# Recognition of a PIN domain-containing protein by an antibody Fv

The target is a bacterial PIN domain-containing protein, with the sequence: MKIVLDTCALIWWSLDPDKLSQSAKDVCHQMETKKNGLVPSISLWEIAIKIKNKKLDLGVDINKYVASLKKSSVVRIVPIDEDLWLESVKLAWDHRDPVDRVVVALAISHQASIITADREIRNFYSDVIW

The starting Fv is: VH: QVQLQESGPGLVKPSETLSLTCTVSGFVSWEDLWHWVRQAPGKGLEWLGVIHFLELPYYNTPFTSRLTISVDTSKNQFSLKLSSVTAADTAVYYCARHYDNTFDHWGQGTLVTVSS VL: EIVLTQSPDFQSVTPKEKVTITCRASQSVDDDLHWYQQKPDQSPKLLIKHASELVSGIPSRFSGSGSGTDFTLTINSLEAEDAATYYCQQSEERPYTFGQGTKLEIK

This is the structural model for those sequences.
Amino acid sequence: MKIVLDTCALIWWSLDPDKLSQSAKDVCHQMETKKNGLVPSISLWEIAIKIKNKKLDLGVDINKYVASLKKSSVVRIVPIDEDLWLESVKLAWDHRDPVDRVVVALAISHQASIITADREIRNFYSDVIW
Amino acid sequence: QVQLQESGPGLVKPSETLSLTCTVSGFVSWEDLWHWVRQAPGKGLEWLGVIHFLELPYYNTPFTSRLTISVDTSKNQFSLKLSSVTAADTAVYYCARHYDNTFDHWGQGTLVTVSS
Amino acid sequence: EIVLTQSPDFQSVTPKEKVTITCRASQSVDDDLHWYQQKPDQSPKLLIKHASELVSGIPSRFSGSGSGTDFTLTINSLEAEDAATYYCQQSEERPYTFGQGTKLEIK
Repeated sequence: MKIVLDTCALIWWSLDPDKLSQSAKDVCHQMETKKNGLVPSISLWEIAIKIKNKKLDLGVDINKYVASLKKSSVVRIVPIDEDLWLESVKLAWDHRDPVDRVVVALAISHQASIITADREIRNFYSDVIW
Repeated sequence: QVQLQESGPGLVKPSETLSLTCTVSGFVSWEDLWHWVRQAPGKGLEWLGVIHFLELPYYNTPFTSRLTISVDTSKNQFSLKLSSVTAADTAVYYCARHYDNTFDHWGQGTLVTVSS
Repeated sequence: EIVLTQSPDFQSVTPKEKVTITCRASQSVDDDLHWYQQKPDQSPKLLIKHASELVSGIPSRFSGSGSGTDFTLTINSLEAEDAATYYCQQSEERPYTFGQGTKLEIK
């Protein structure tokens, strides 16, 4: 079973675990062992934008951050192909955030649970961990 | 139970590099964060920085140009290097675990004196 | 960077008296404010976490209160062994910071 992390969950798992809920921490313990985490590549775009806008400080260069994620092998950064982009648009969901829509579309395609605190995602997707 | 122990030279000459190692024993988890804190004689506590198991450090602003924190996960050790030291860097250096948003375990501390 | 200002810097106290130490943050830290005790030549020891949660094994005479920017550590009936320096520390945002410390001595 695959686990999808949204952008905030990814940041908290990797840099600030105390911000995760206890349920999210428990699933992250399993994810560390099973190496079954997925992150859509658009989450890296969202991180880069937040750094540019001074809304986020990783403490390291984003390229080093990405390299460390890849080295761990706990999560896989999933490229977003045309099918996934189009499926994200087709969701019967009036929420407009493209990052959230891609996160949900990715989770559907893998029959995965999502670790997220996002209320919009929790209200739409049934298998959310928080 | 987690235990931490600092080790390294107690005397460092000005302009040289201070180098310390913290050895961690007991249960270690991905959610534990490993920190360095120092205390100059008769002064308060000063946070230096942290490293995560993904080898991602975060340094306190005054130290970003001189401080390197690293981890050796195979030995359950993390280390501190502070370059270009002066007498102002004389302090007791502590390693500490950060868990549940607090520093819940501390090493015993090691005094490092910067002197000619 | 969040600055924590403790008051008083020093206090000489009589056993059995109530002691109050304050910590004021330069911006809100919600409840991410913690209290440590440090005796001479010892490592700091966590007393109170999340502003008001007493750590297991710490005597019940210690208590904490507050949220946002104004926090208080209270020792309701001072014991001789409580002579130490006390620090508040915030973990709301990096860099993490400590108050300057409050030294308690026994009269």

The site is largely helical. It comprises the target segment from Trp13 to Leu20, the neighbouring Lys25, Cys28, His29 and Glu32, a loop from Asp57 to Val60, and helical residues between Lys64 and Ser72. Antibody residues carry H: or L: for the heavy or light chain, while target residues have no prefix. Numbering is sequential along each chain.

All structures and effects on binding are computed, not measured, and reflect how a structure prediction model judges the interface. Each design is made from, and compared with, the best one so far, called the parent.

## 1. Asparagine in place of H:Leu56

Predicted binding is greatly reduced with asparagine in place of H:Leu56. In the parent, this CDR-H2 leucine rests against Leu15, Tyr65 and Ser68, bridging separate stretches of the target. The mutant cannot be placed reliably, so its contacts are unknown. A polar amide is probably a poor partner for this mostly nonpolar patch, and the leucine stays.

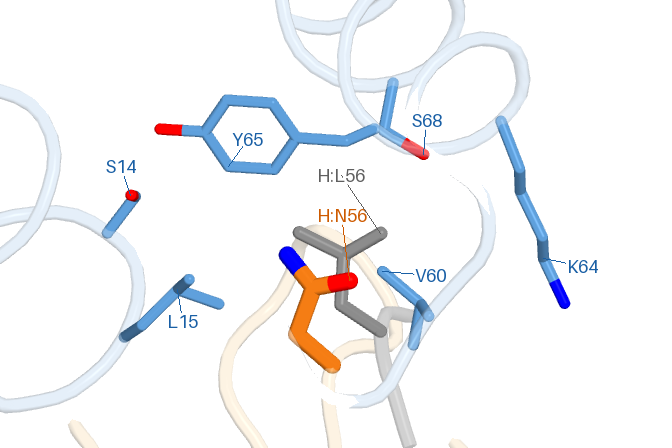
Asparagine (orange) in place of H:Leu56 (gray), with target residues including Leu15, Tyr65 and Ser68 in blue. Only one of the repeated predictions is pictured each time, with dashes for its possible hydrogen bonds; the text counts only contacts that most of the models share.

## 2. Alanine in place of H:Ser29

Alanine in place of H:Ser29 is expected to hurt. The serine, in CDR-H1, only grazes His29. Alanine has no consistent target contact, and the adjacent H:Trp30 loses its contact with Leu20. The hydroxyl may therefore act indirectly, helping to arrange the loop that presents the tryptophan. Serine is retained.

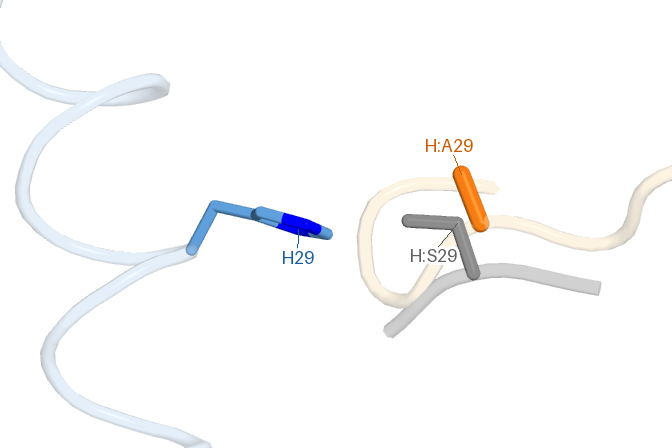
Alanine in place of H:Ser29, shown with target His29.

## 3. Alanine in place of H:Tyr99

With alanine in place of H:Tyr99, predicted binding is essentially unchanged. Either residue at this CDR-H3 position makes only marginal contact with Asp18, which suggests that the aromatic ring adds little to recognition despite its size. The mutation is not carried forward.

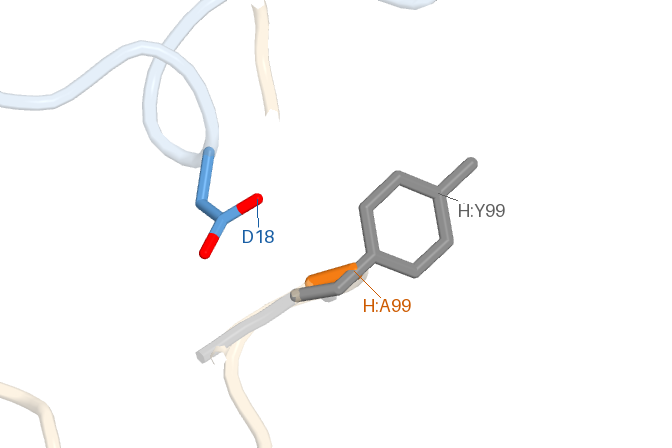
Alanine in place of H:Tyr99, shown with target Asp18.

## 4. Threonine in place of H:His52

Threonine in place of H:His52 is predicted to be advantageous. The CDR-H2 histidine lies against Ser14 and hydrogen-bonds to its backbone, whereas threonine lies against Leu15. The light chain also engages Lys19, through a salt bridge from L:Asp32 and a backbone hydrogen bond from L:Ser91, while H:Glu55 gives up its salt bridge with Lys71.

The smaller side chain may let the Fv settle in a way that brings the light chain into fuller use. This design becomes the parent.

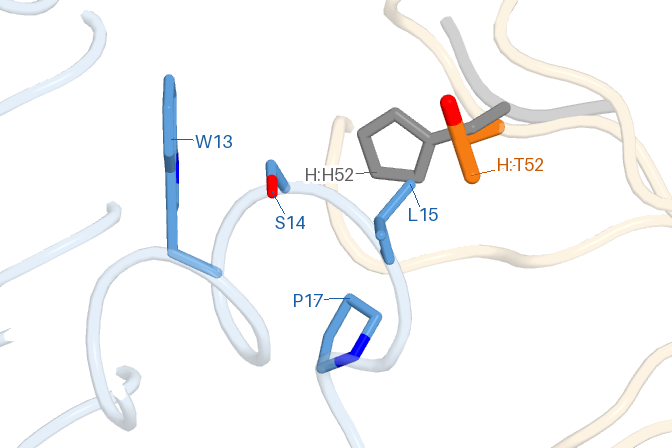
Threonine in place of H:His52, with target Trp13, Ser14, Leu15 and Pro17.

## 5. Aspartate in place of H:Glu31, glutamine in place of H:His98

This design combines aspartate in place of H:Glu31 with glutamine in place of H:His98, and predicted binding is improved. In CDR-H1, the glutamate touches Pro17 and hydrogen-bonds to His29. The shorter aspartate keeps Pro17 but lies against Lys25 and forms a salt bridge with it. In CDR-H3, the histidine hydrogen-bonds to Asp18, while glutamine reaches both Asp16 and Asp18.

An acid suits a lysine, and a flexible amide can donate hydrogen bonds to neighbouring carboxylates, but this comparison alone cannot divide the credit. Both mutations pass into the new parent.

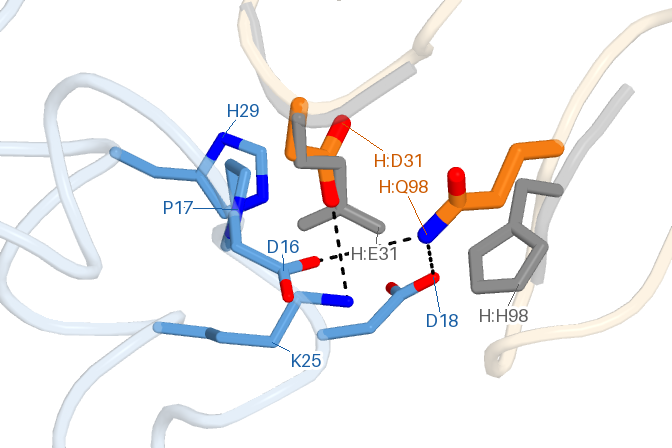
Aspartate in place of H:Glu31 and glutamine in place of H:His98, with target Asp16, Pro17, Asp18, Lys25 and His29.

## 6. Arginine in place of H:Asp31

The design with arginine in place of H:Asp31 is expected to be a weaker binder. Arginine still lies along Lys25 and hydrogen-bonds to its backbone, but the salt bridge and the Pro17 contact are gone. H:Trp30 also parts from Pro17 and Cys28. A long cationic side chain beside a lysine is probably unfavourable in itself, and it appears to disturb the tryptophan too. The parent stands.

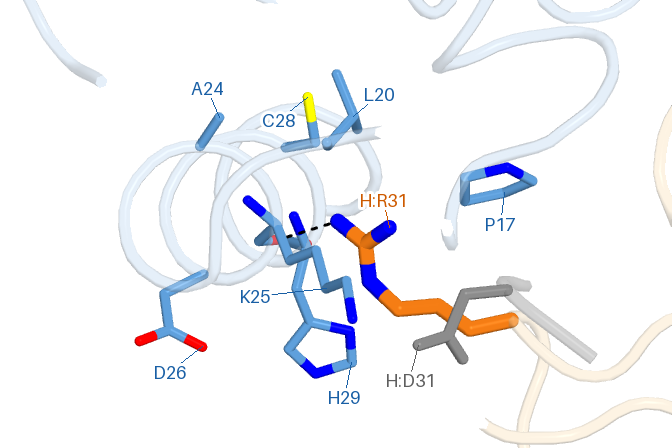
Arginine in place of H:Asp31, with target residues including Pro17, Lys25 and Cys28.

## 7. Serine in place of H:Trp30, arginine in place of H:Tyr58

Serine in place of H:Trp30, together with arginine in place of H:Tyr58, is predicted to be severely damaging. The tryptophan spreads across Trp13, Pro17, Cys28, His29 and Glu32 and hydrogen-bonds to His29. Serine offers only a hydrogen bond to Glu32. The CDR-H2 tyrosine covers Asp57, Leu58 and Gly59 and hydrogen-bonds to Asp57. Arginine keeps Gly59 but otherwise turns to Leu15, touching it and bonding to its backbone, and forms a salt bridge with Asp16.

Elsewhere, H:Asp31 trades its Lys25 salt bridge for a hydrogen bond to His29, H:Pro57 leaves Val60, and L:Asp32 loses its salt bridge with Lys19. The new polar contacts seem unable to replace broad aromatic packing, although neither mutation can be blamed alone. Neither is kept.

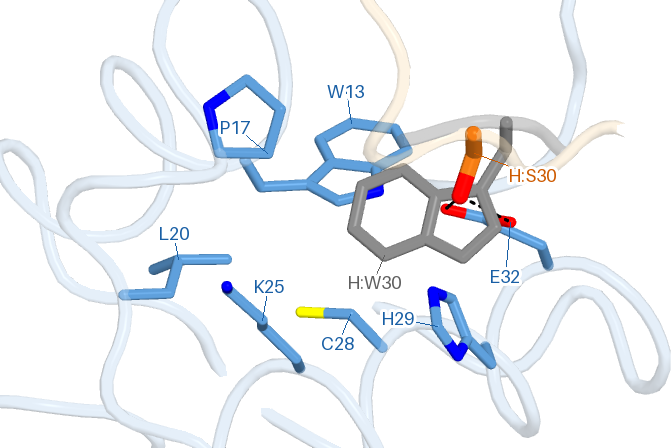
Serine in place of H:Trp30, with target residues including Trp13, Pro17, Cys28, His29 and Glu32.

## 8. Proline in place of H:Leu33, serine in place of H:Asp100

Predicted binding is weaker with proline in place of H:Leu33 and serine in place of H:Asp100. The direct contacts survive: proline touches Pro17 as leucine does, and serine keeps the CDR-H3 backbone hydrogen bond to Asp18. However, H:Trp30 loses Trp13, Pro17 and Cys28. H:Asp31 gains a hydrogen bond to His29 but approaches the like-charged Glu32, and H:Asp32 similarly nears Asp18.

Proline's restricted backbone could be reshaping CDR-H1, though the serine may also contribute. The parent is retained.

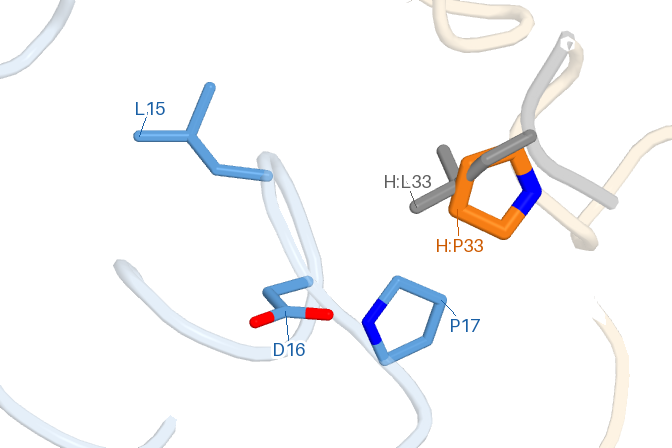
Proline in place of H:Leu33, with target Leu15, Asp16 and Pro17.

## 9. Isoleucine in place of H:Trp30, methionine in place of L:Arg94

Isoleucine in place of H:Trp30 and methionine in place of L:Arg94 are together expected to hurt greatly. No dependable bound arrangement emerges, so only the parent's contacts offer a guide. Isoleucine is probably too small to span the surface under the tryptophan. Methionine cannot reproduce the CDR-L3 arginine's salt bridge with Asp16 or its hydrogen bond to the Leu15 backbone. Either loss could matter, and both mutations are dropped.

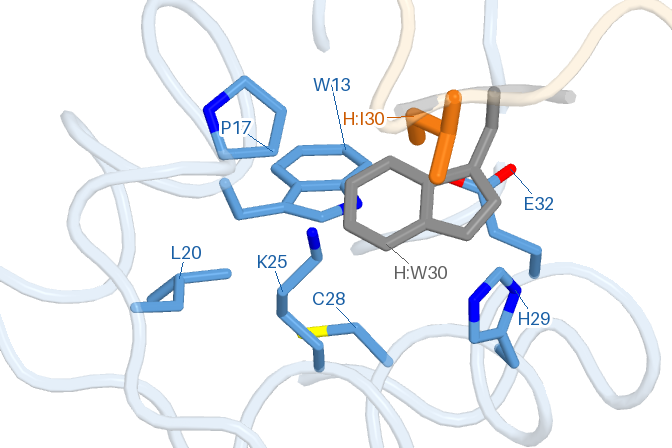
Isoleucine in place of H:Trp30, laid onto the parent's pose, with target residues including Trp13, Pro17 and His29.

## 10. Glutamine in place of L:Arg94

Glutamine in place of L:Arg94 makes predicted binding much weaker. The Asp16 salt bridge and the hydrogen bond to the Leu15 backbone both disappear, leaving only a glancing contact with Leu15. Polarity alone appears insufficient here, since the site seems to need arginine's reach and positive charge. Arginine stays.

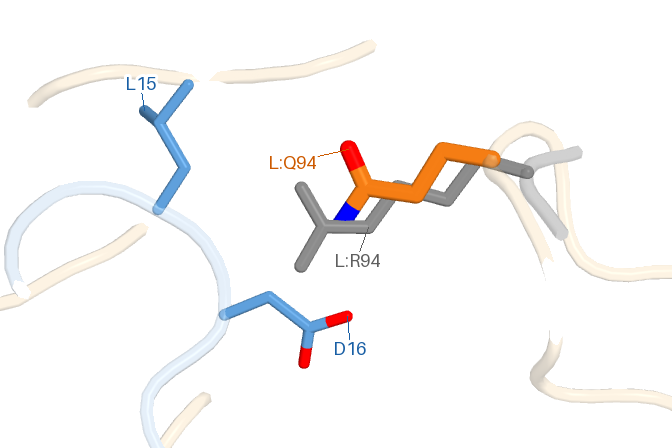
Glutamine in place of L:Arg94, with target Leu15 and Asp16.

## 11. Threonine in place of H:Ser29

Threonine in place of H:Ser29 is predicted to be tolerated, with no clear gain. Like serine, it merely brushes His29. Set beside the alanine of design 2, this suggests that the hydroxyl is useful, perhaps to the loop's own structure, and that there is room for an extra methyl group. The parent keeps serine.

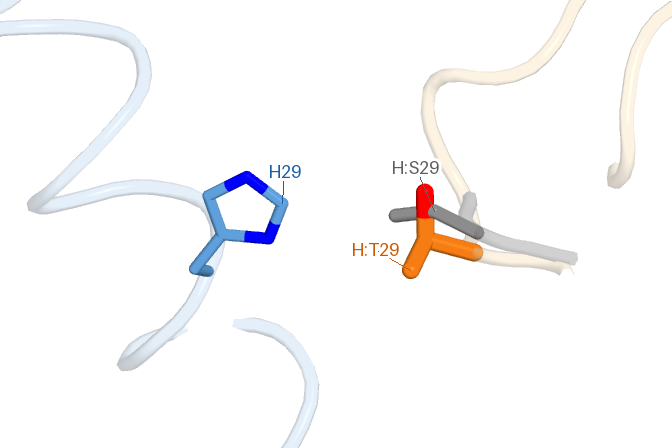
Threonine in place of H:Ser29, shown with target His29.

## 12. Glutamate in place of H:Asp31

Predicted binding is about the same with glutamate in place of H:Asp31. The restored glutamate keeps Pro17 and exchanges the Lys25 contacts for a hydrogen bond to His29, so each acid finds a partner suited to its length. Because this reversal leaves H:Gln98 in place, it points to the glutamine as the main source of the gain in design 5. Aspartate remains in the parent.

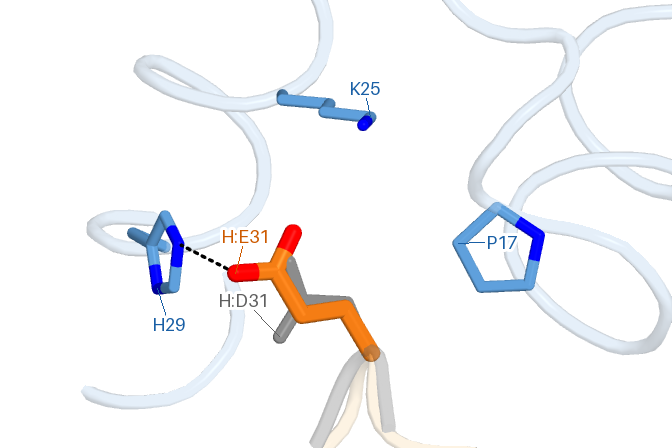
Glutamate in place of H:Asp31, with target Pro17, Lys25 and His29.

## 13. Histidine in place of H:Phe53

With histidine in place of H:Phe53, the Fv is expected to be a stronger binder. The CDR-H2 phenylalanine sits against Trp13 and Glu32, whereas histidine hydrogen-bonds to Glu32. The adjacent H:Thr52 gains a hydrogen bond to the Ser14 backbone, although H:Trp30 loses its own to His29. A ring that can donate a hydrogen bond probably suits the carboxylate better than a purely nonpolar one. This design becomes the parent.

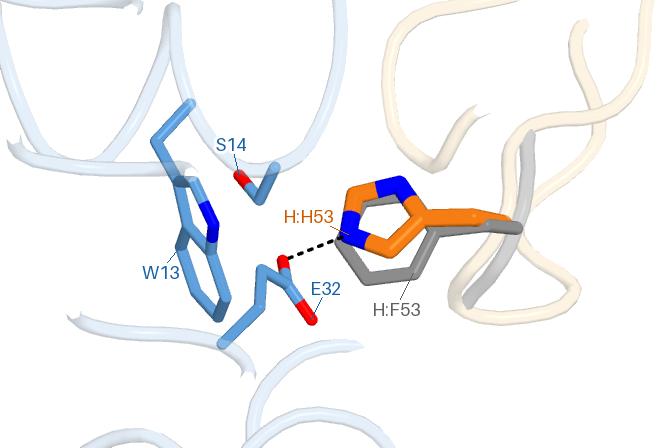
Histidine in place of H:Phe53, with target Trp13, Ser14 and Glu32.

## 14. Valine in place of H:Glu55

Valine in place of H:Glu55 sharply reduces predicted binding. The CDR-H2 glutamate only skims Lys64 and Lys71, and valine skims Lys64 alone. H:Thr52 also loses its hydrogen bond to Ser14. These modest changes do not fully explain so large an effect, though longer-range attraction to the lysines or a change in loop shape may be involved. Glutamate is kept.

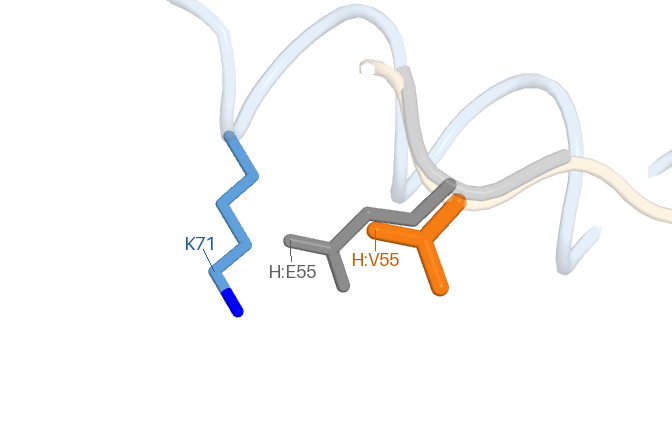
Valine in place of H:Glu55, shown with target Lys71.

## The resulting Fv and what the site favours

Design 13 is the best overall, with predicted binding much stronger than that of the starting Fv. It carries the new residues H:Asp31, H:Thr52, H:His53 and H:Gln98.

Its sequence is: VH: QVQLQESGPGLVKPSETLSLTCTVSGFVSWDDLWHWVRQAPGKGLEWLGVITHLELPYYNTPFTSRLTISVDTSKNQFSLKLSSVTAADTAVYYCARQYDNTFDHWGQGTLVTVSS VL: EIVLTQSPDFQSVTPKEKVTITCRASQSVDDDLHWYQQKPDQSPKLLIKHASELVSGIPSRFSGSGSGTDFTLTINSLEAEDAATYYCQQSEERPYTFGQGTKLEIK

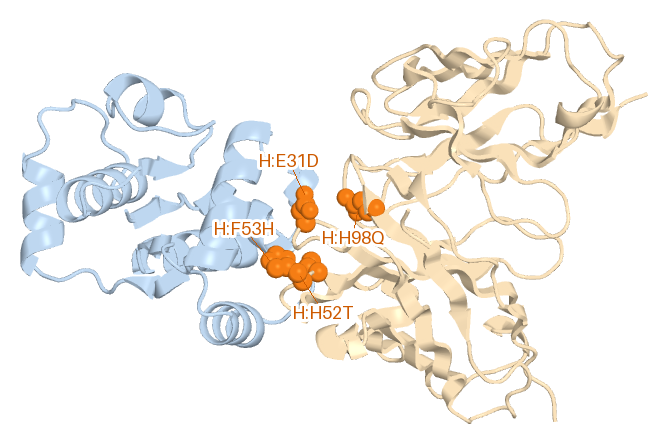
The whole final complex, with the target pale blue, the Fv pale orange and the side chains that differ from the start as orange spheres.

The predictions favour a broad aromatic side chain at H:Trp30, covering the surface around Trp13, Pro17 and Cys28, and a nonpolar one at H:Leu56, against Leu15 and Tyr65. H:Tyr58 covers the Asp57 loop, although its separate contribution is untested.

Around this packing, they favour polar groups matched to the target's charges: the long cation of L:Arg94 for Asp16, the amide of H:Gln98 for Asp18, and the hydrogen-bonding ring of H:His53 for Glu32. The compact H:Thr52 is preferred to histidine and goes with light-chain pairing to Lys19. Either acid serves at H:31, serine or threonine serves at H:29, and H:99 does not need its ring.

The changes to avoid, by the same predictions, are a polar amide at H:56, a neutral residue at L:94 and a positive charge at H:31. Paired mutations also caution against shrinking H:Trp30 or placing proline at H:33. The acid of H:Glu55 and the hydroxyl at H:29 are best preserved, even though both make little direct contact with the target.